The target is an IclR-ED domain-containing protein from Actinomycetes.

Target sequence: MLRVGDRAGRVLPAHLASGGKAVLAALPAPDLTRRYTGTDVDLPRLRRELALVRKRGFAINDQLTETGLTAVGVLMHWPSADEPAAALSVALPSVRFDHDLLPMWVAALSATVAAVVRDLAA

Starting minibinder: MEEEEEEDDDDDENIDAAIKVLRLKTGNVRLPADPKAQKQMDELTEKIRRMIREKRRRRRRAS

A model of the two together, with the target as the first chain:
């Protein structure tokens, strides 16, 4: 089962985490099938969710990994030849999640991704 | 400079930004401890905090 981790050592199921879903949405369909066939994961539902992630450019984890915690994730492309599969995620209390602010948060995440990628490529 | 309100400051401590790496069967992709990347993520969380605080201040004034 695919997982995503961070520098703090937290490891979450990739199909539930906002960063995980952002990365999974970028995987070729055969790779997704190979990783999830034979698991408990409802793959048809996951495929539909990932299609939405691809269309809108971000993923949401609305309390699927922790009650009261909502996260937004955006795909991060590494500039090197062997791109690691990464994403930038922001988690906040669900009571602070705000759909009116979400587009501005996604824009801020995307700008931060670009800045991080630029700094690492330097 | 404007009217001060009693602050509601409990929400800022729970905003966290992190780079997540897909963990494959054959190993870990480890992100280095890069101060520039950490600085960018800290700035992002501050920006999001400001957006939330500003909207809450506007709603309080409007009510």
């Amino acid at each position: 089962m695919l997982r995503v981790g961070d520098r703090a050592g937290r490891v979450l199921p990739a199909h539930l985490a906002s960063g995980g879903k952002a990365v999974l949405a970028a995987l070729p369909a055969p790779d997704l099938t190979r990783r999830y066939t034979g698991t408990d994961v409802d793959l048809p539902r996951l495929r539909r969710e990932l299609a939405l992630v691809r269309k809108r450019g971000f993923a949401i984890n609305d309390q699927l990994t922790e009650t009261g915690l909502t996260a937004v994730g955006v795909l991060m492309h590494w500039p090197s030849a062997d791109e690691p599969a990464a994403a930038l995620s922001v988690a906040l209390p669900s009571v602070r999640f705000d759909h009116d602010l979400l587009p501005m948060w996604v824009a801020a995440l995307s700008a931060t991704v670009a800045a991080v990628v630029r700094d690492l490529a330097a | 400079m404007e009217e001060e309100e009693e602050e509601d400051d409990d929400d800022d401590e729970n905003i966290d930004a992190a780079i997540k790496v897909l963990r494959l069967k054959t190993g870990n992709v480890r992100l280095p401890a890069d101060p520039k990347a950490q600085k960018q993520m800290d700035e992002l969380t501050e920006k999001i905090r400001r957006m939330i605080r500003e909207k809450r201040r506007r709603r309080r004034r409007a009510s």

Every structure and outcome here, including any effect on binding, is predicted by computation rather than measured.

Problem: The starting design is our reference. Its loop residue Ile15 grazes target Val90, Ala91 and Leu92, while Lys55, on its helix, rests on target Leu101 and forms salt bridges with Asp98 and Asp100. What happens with Ile15 to Phe and Lys55 to His?

Solution: The mutant is far inferior by the score and has no reliable pose. Histidine is shorter than lysine and mostly uncharged, so it probably cannot keep the salt bridges, but the bulkier Phe15 could also be responsible.

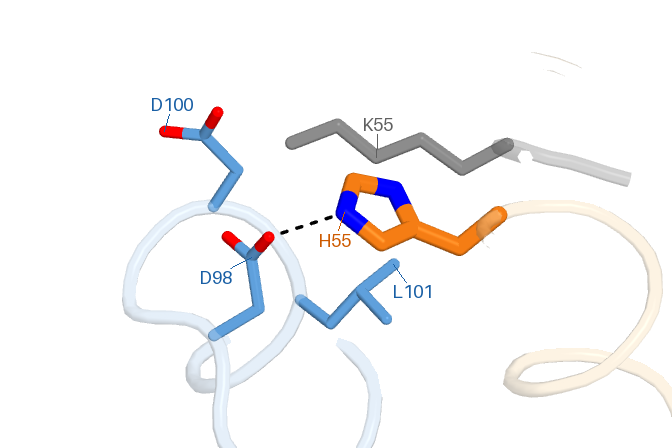
Lys55 to His near target Asp98, Asp100 and Leu101, with the old side chain gray, the new one orange and target residues blue. In every panel, a dashed line is a polar contact in that particular model; the text follows the consensus of the predictions, so the two can differ.

Problem: Ala17, in the binder's first strand, lightly touches target Ser89 and Val90. Leu44, on the helix, packs against target Leu88, Val90, Ala108, Leu109 and Thr112. How do Ala17 to Pro and Leu44 to Val fare together?

Solution: By the score, this pair is far inferior, and the binder cannot be placed with confidence. Either substitution could be the cause: proline fits poorly in a strand, and valine has less reach than leucine and is less suited to a helix.

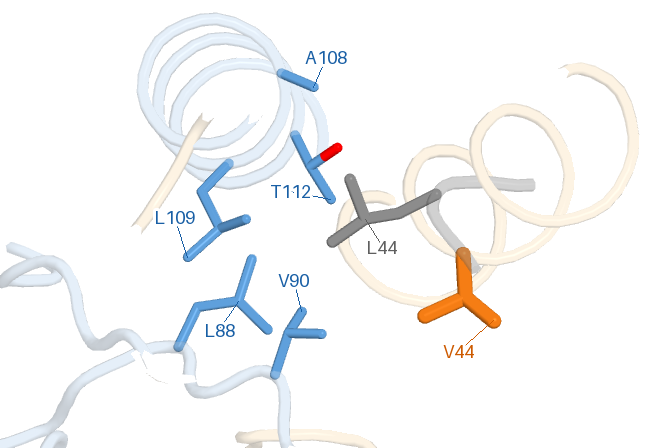
Leu44 to Val, laid onto the reference pose, with target Leu88, Val90, Ala108, Leu109 and Thr112.

Problem: Val21, also in the first strand, makes a backbone hydrogen bond with target Gly5. What does Val21 to Ala do?

Solution: It leaves the design far inferior by the score, with no dependable pose. Alanine can make the same backbone bond, so that contact does not explain the result. Valine's branched side chain may help hold the strand in shape.

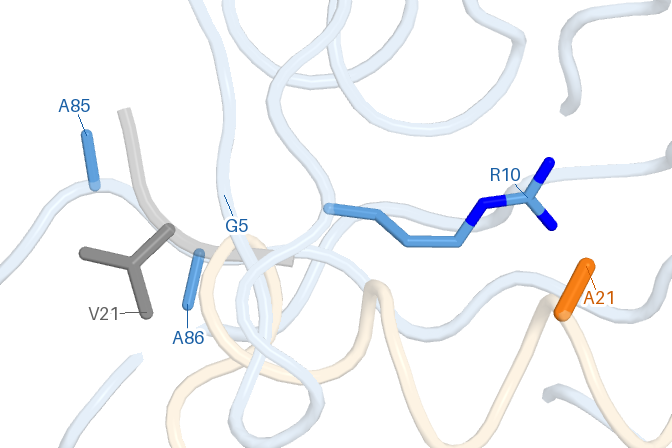
Val21 to Ala, laid onto the reference pose, with target Gly5, Arg10, Ala85 and Ala86.

Problem: Binder Lys20 packs against target Val4, Gly19 and Ser89, forms a salt bridge with Asp6 and pairs its backbone with Ala87. Gln40, on the helix, lies against target Ala115 and Val116 and hydrogen-bonds to Asp119. What follows from Lys20 to Gln with Gln40 to His?

Solution: This mutant is superior by the score and becomes the reference. Gln20 gives up the salt bridge but gains hydrogen bonds to the backbone of target Gly19 and Gly20, while His40 keeps the contacts of its predecessor. A neutral amide may suit that stretch of backbone, though neither substitution can be credited alone.

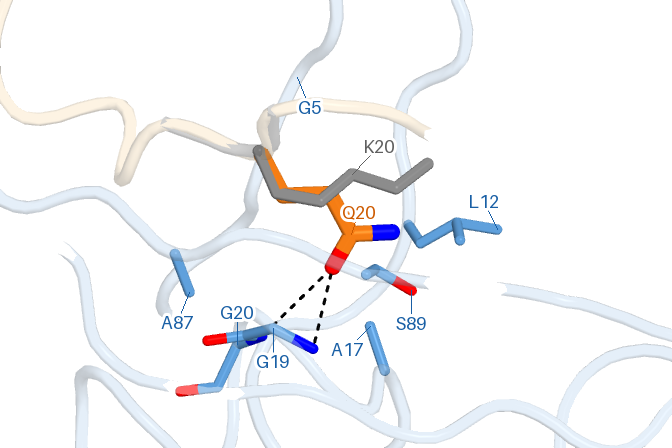
Lys20 to Gln among target residues including Gly19, Gly20, Ala87 and Ser89.

Problem: Arg23, in the binder's first strand, pairs its backbone with target Arg3 and packs against Arg3, Val4 and Val11. How does Arg23 to Val compare?

Solution: The score is about level, so the reference stays. Val23 keeps the backbone bond and the packing on target Arg3 and Val4, although it misses Val11, and binder Leu22 lets go of target Ala85. The long, charged side chain seems dispensable here.

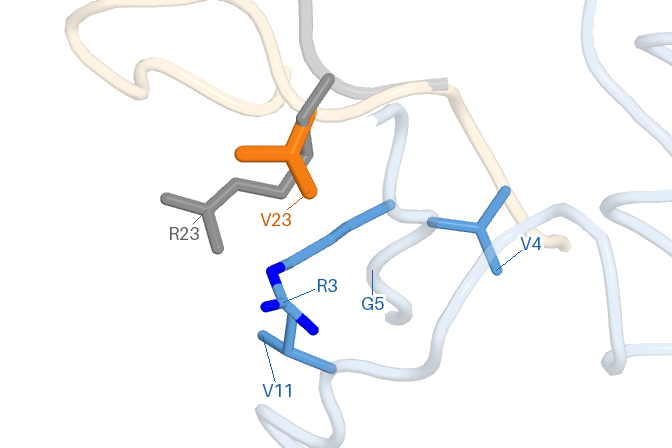
Arg23 to Val beside target Arg3, Val4, Gly5 and Val11.

Problem: Pro32, in a binder loop, rests on target Trp78, and Leu44 fills the largely nonpolar patch around target Val90 and Leu109. What about Pro32 to Ala with Leu44 to Gln?

Solution: The result is far inferior by the score. The pose shifts, Ala32 has no lasting contact, and Gln44 packs only against target Ala108. A polar amide is probably a poor match for this patch, but losing the rigid proline may matter too.

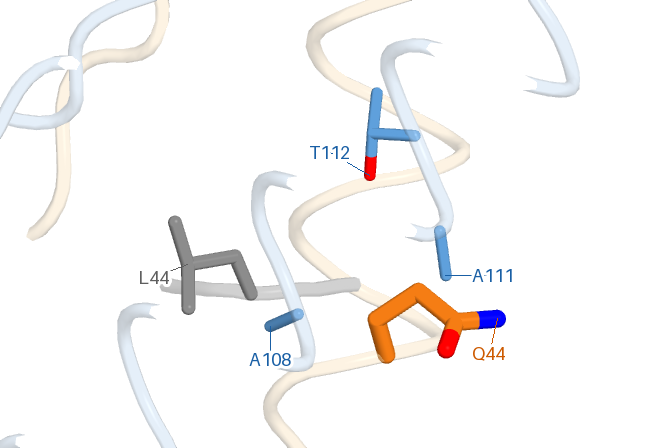
Leu44 to Gln, with the old binder laid onto the new pose, near target Ala108, Ala111 and Thr112.

Problem: Asn14, in the loop before the binder's first strand, packs against target Pro93. What is the effect of Asn14 to Thr?

Solution: The two designs are roughly tied by the score, and the reference is kept. Thr14 only brushes target Ala91 and Pro93, which suggests that close packing here contributes little.

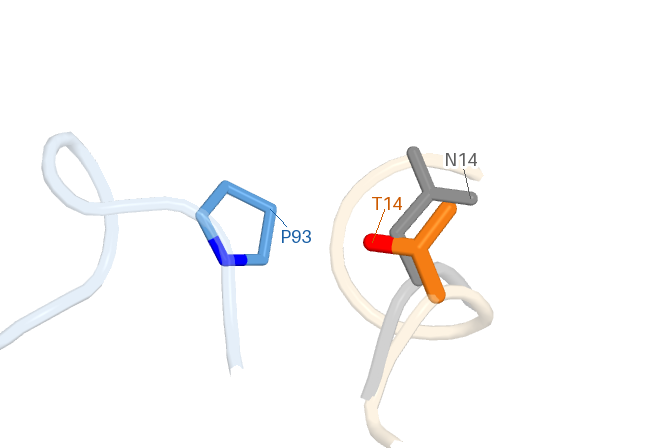
Asn14 to Thr next to target Pro93.

Problem: Binder Ala18 touches target Asp6 and pairs its backbone with Ser89. What comes of Ala18 to Tyr?

Solution: Superior by the score, this mutant is the new reference. Tyr18 keeps the backbone bond and packs against target Ser89 and Ala91. The pose shifts: binder Gln20 now hydrogen-bonds to target Ser89, Val21 meets target Ala86 and Leu22 meets target Leu24, while Gln20 loses its contact with target Val4 and its bond to Gly20. The ring probably covers strand surface that a methyl group cannot reach.

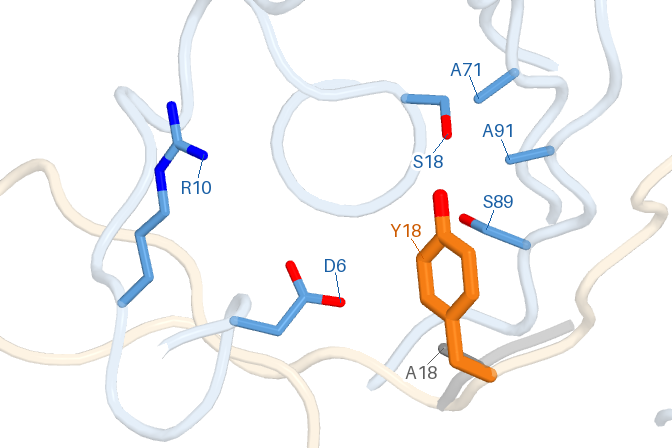
Ala18 to Tyr among target residues including Ser18, Ala71, Ser89 and Ala91.

Problem: In this reference, binder Asn14 still sits against target Pro93. How does Asn14 to Glu perform?

Solution: It is inferior by the score. Glu14 merely skims target Ala91, Leu92 and Pro93, and the pose shifts, costing binder Lys25 its bond to target Arg35 and Thr26 its bond to target Ala14. Threonine also loosened the Pro93 contact without penalty, so the likelier trouble is another negative charge beside the binder's acidic N-terminal stretch.

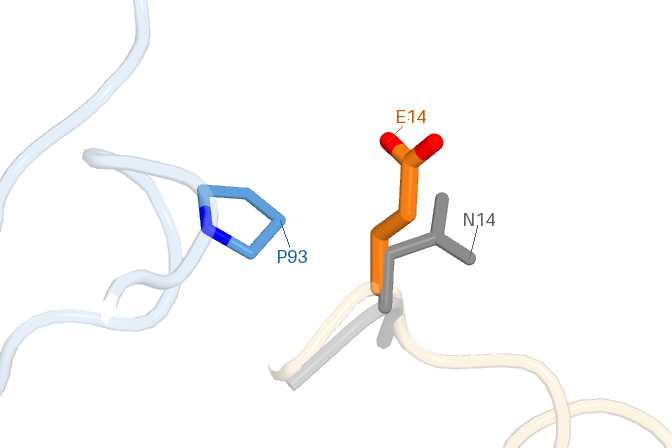
Asn14 to Glu next to target Pro93.

Problem: Besides Asn14 on target Pro93, the binder has Lys25 in a loop, making a backbone hydrogen bond to target Arg35. What if Asn14 to Glu is combined with Lys25 to Arg?

Solution: The combination is inferior by the score. Glu14 again makes only glancing contact, and Arg25 has no stable partner on the target. Since Glu14 alone gives a similar drop, there is no clear evidence against Arg25.

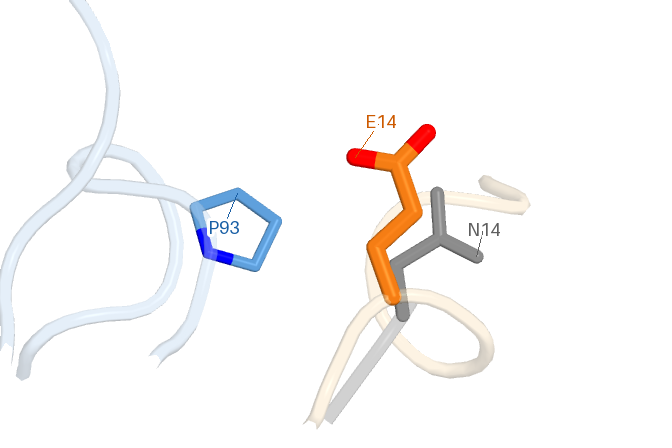
Asn14 to Glu, from the double mutant, beside target Pro93.

Problem: Binder Gln20 hydrogen-bonds to target Ser89 and the backbone of Gly19, and pairs its own backbone with Ala87. Where does Gln20 to Trp lead?

Solution: It leads to a design inferior by the score. Trp20 packs against target Leu12 and Gly19 and keeps the bonds to Ala87 and Ser89, but loses the one to Gly19. Binder Val21 and Leu22 also come away from target Ala86 and Leu24. The large ring may displace its neighbours where a slimmer side chain fits.

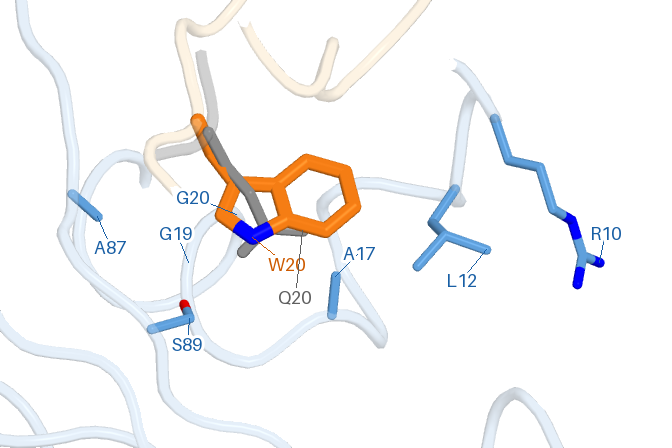
Gln20 to Trp among target residues including Leu12, Gly19, Ala87 and Ser89.

Problem: On the binder's helix, Leu44 contacts target Val90, Ala108, Leu109 and Thr112, and Ile48 contacts target Val90 and Trp105. How do Leu44 to Gln and Ile48 to Phe work out?

Solution: The score marks this mutant as far inferior. Gln44 hydrogen-bonds to target Thr112 but leaves Val90, while Phe48 keeps its predecessor's contacts and adds target Leu109. Both Gln44 mutants fall sharply, which suggests a cost to burying a polar group here, though each carries a second substitution.

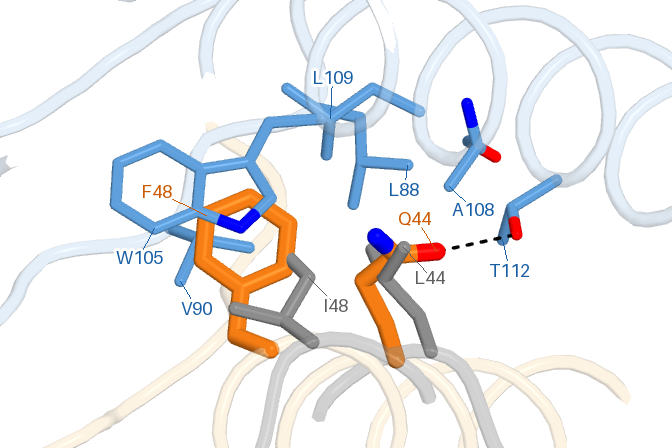
Leu44 to Gln and Ile48 to Phe against target Leu88, Val90, Trp105, Ala108, Leu109 and Thr112.

Problem: Glu13 ends the binder's acidic stretch and makes no lasting contact with the target. What does Glu13 to Ala bring?

Solution: The score is essentially unchanged, and the reference stands. Ala13 also stays clear of the target, which probably explains why the swap matters so little.

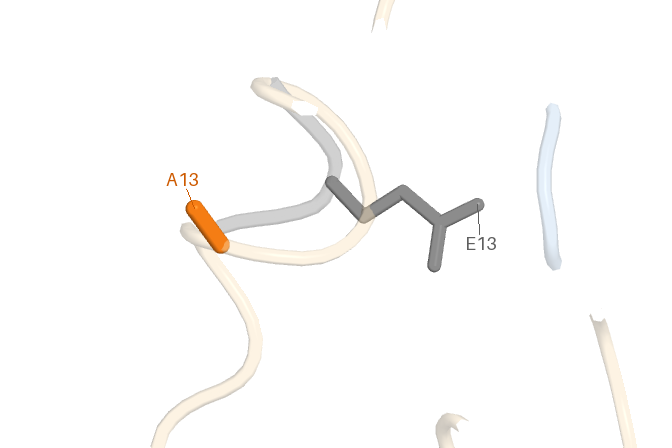
Glu13 to Ala, with the old binder laid onto the new pose and no target residue close enough to draw.

Problem: Asn28, in the binder's second strand, pairs its backbone with target Leu12, packs against Ala14, Ala17 and Gly20, and hydrogen-bonds to the Gly20 backbone. Ile52, on the helix, lies against target Arg96 and Trp105. What results from Asn28 to Arg and Ile52 to Thr?

Solution: Together they are inferior by the score. In a shifted pose, Arg28 only grazes target Asp82, and Thr52 makes faint contact with target Arg96, Leu101 and Trp105. Arginine may be too long for the asparagine's niche, and threonine offers less nonpolar surface than isoleucine; either could account for the drop.

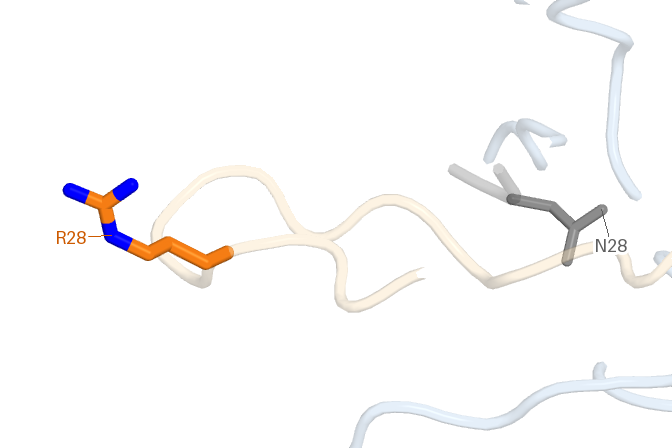
Asn28 to Arg, with the old binder laid onto the new pose and no target residue within drawing range.

Problem: Binder Ala17 makes only light contact with target Ser89 and Val90. How does Ala17 to Pro do on its own?

Solution: By the score, it is far inferior. Pro17 touches the same residues just as lightly, but farther along, binder Lys25 and Thr26 lose their bonds to the target. Proline lacks a backbone NH and restricts the chain's angles, so it probably distorts the strand. It may also be enough to explain the earlier result with Val44.

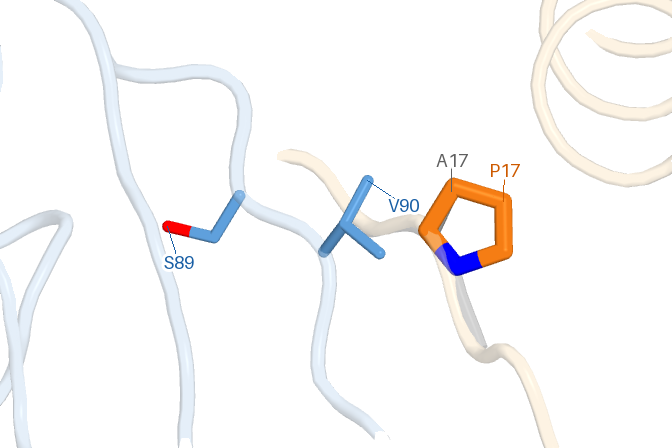
Ala17 to Pro beside target Ser89 and Val90.

Problem: Ile15, just before the binder's first strand, brushes target Val90, Ala91 and Leu92. What happens with Ile15 to Glu?

Solution: This mutant is far inferior by the score. Glu15 holds no contact, and the strand slips out of register: binder Tyr18 pairs with target Ala91 instead of Ser89, replacing binder Asp16. Isoleucine's size and nonpolar character may help position the strand, which would also fit the earlier Phe15 double mutant.

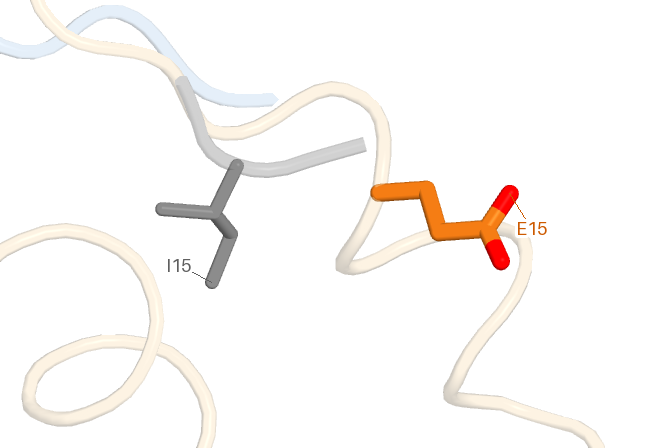
Ile15 to Glu, with the old binder laid onto the new pose and no target residue near enough to show.

The best design overall carries Ala18 to Tyr, Lys20 to Gln and Gln40 to His. It is far superior to the start by the score, and its interface is predicted with confidence.

Final minibinder: MEEEEEEDDDDDENIDAYIQVLRLKTGNVRLPADPKAQKHMDELTEKIRRMIREKRRRRRRAS

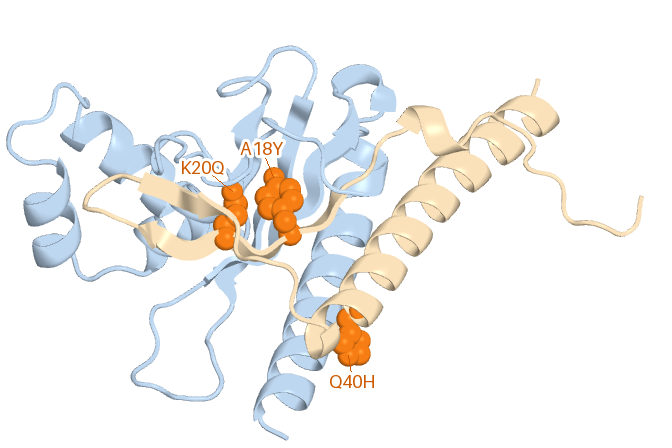
The final complex, with the target pale blue, the binder pale orange and the side chains that differ from the start as orange spheres.

For this target, the predictions favor a binder strand that pairs with the target's own, with binder positions 16, 18 and 20 bonded to target Ala91, Ser89 and Ala87. They favor tyrosine at binder position 18, a slim polar side chain such as glutamine at 20, valine at 21 and isoleucine at 15. Binder positions 13 and 23 appear tolerant.

The favored helix lays nonpolar Leu44, Ile48 and Ile52 along the target surface around Val90, Trp105 and Leu109. At its edges, binder His40 bonds to target Asp119 and binder Lys55 to target Asp98 and Asp100, while binder Asn28 tucks against target Gly20 from the second strand. These preferences are less certain, because they rest on modelled contacts and double mutants.

In the binder, the predictions argue against proline at 17, alanine at 21, glutamate at 14 or 15, tryptophan at 20 and, more tentatively, a polar side chain at 44.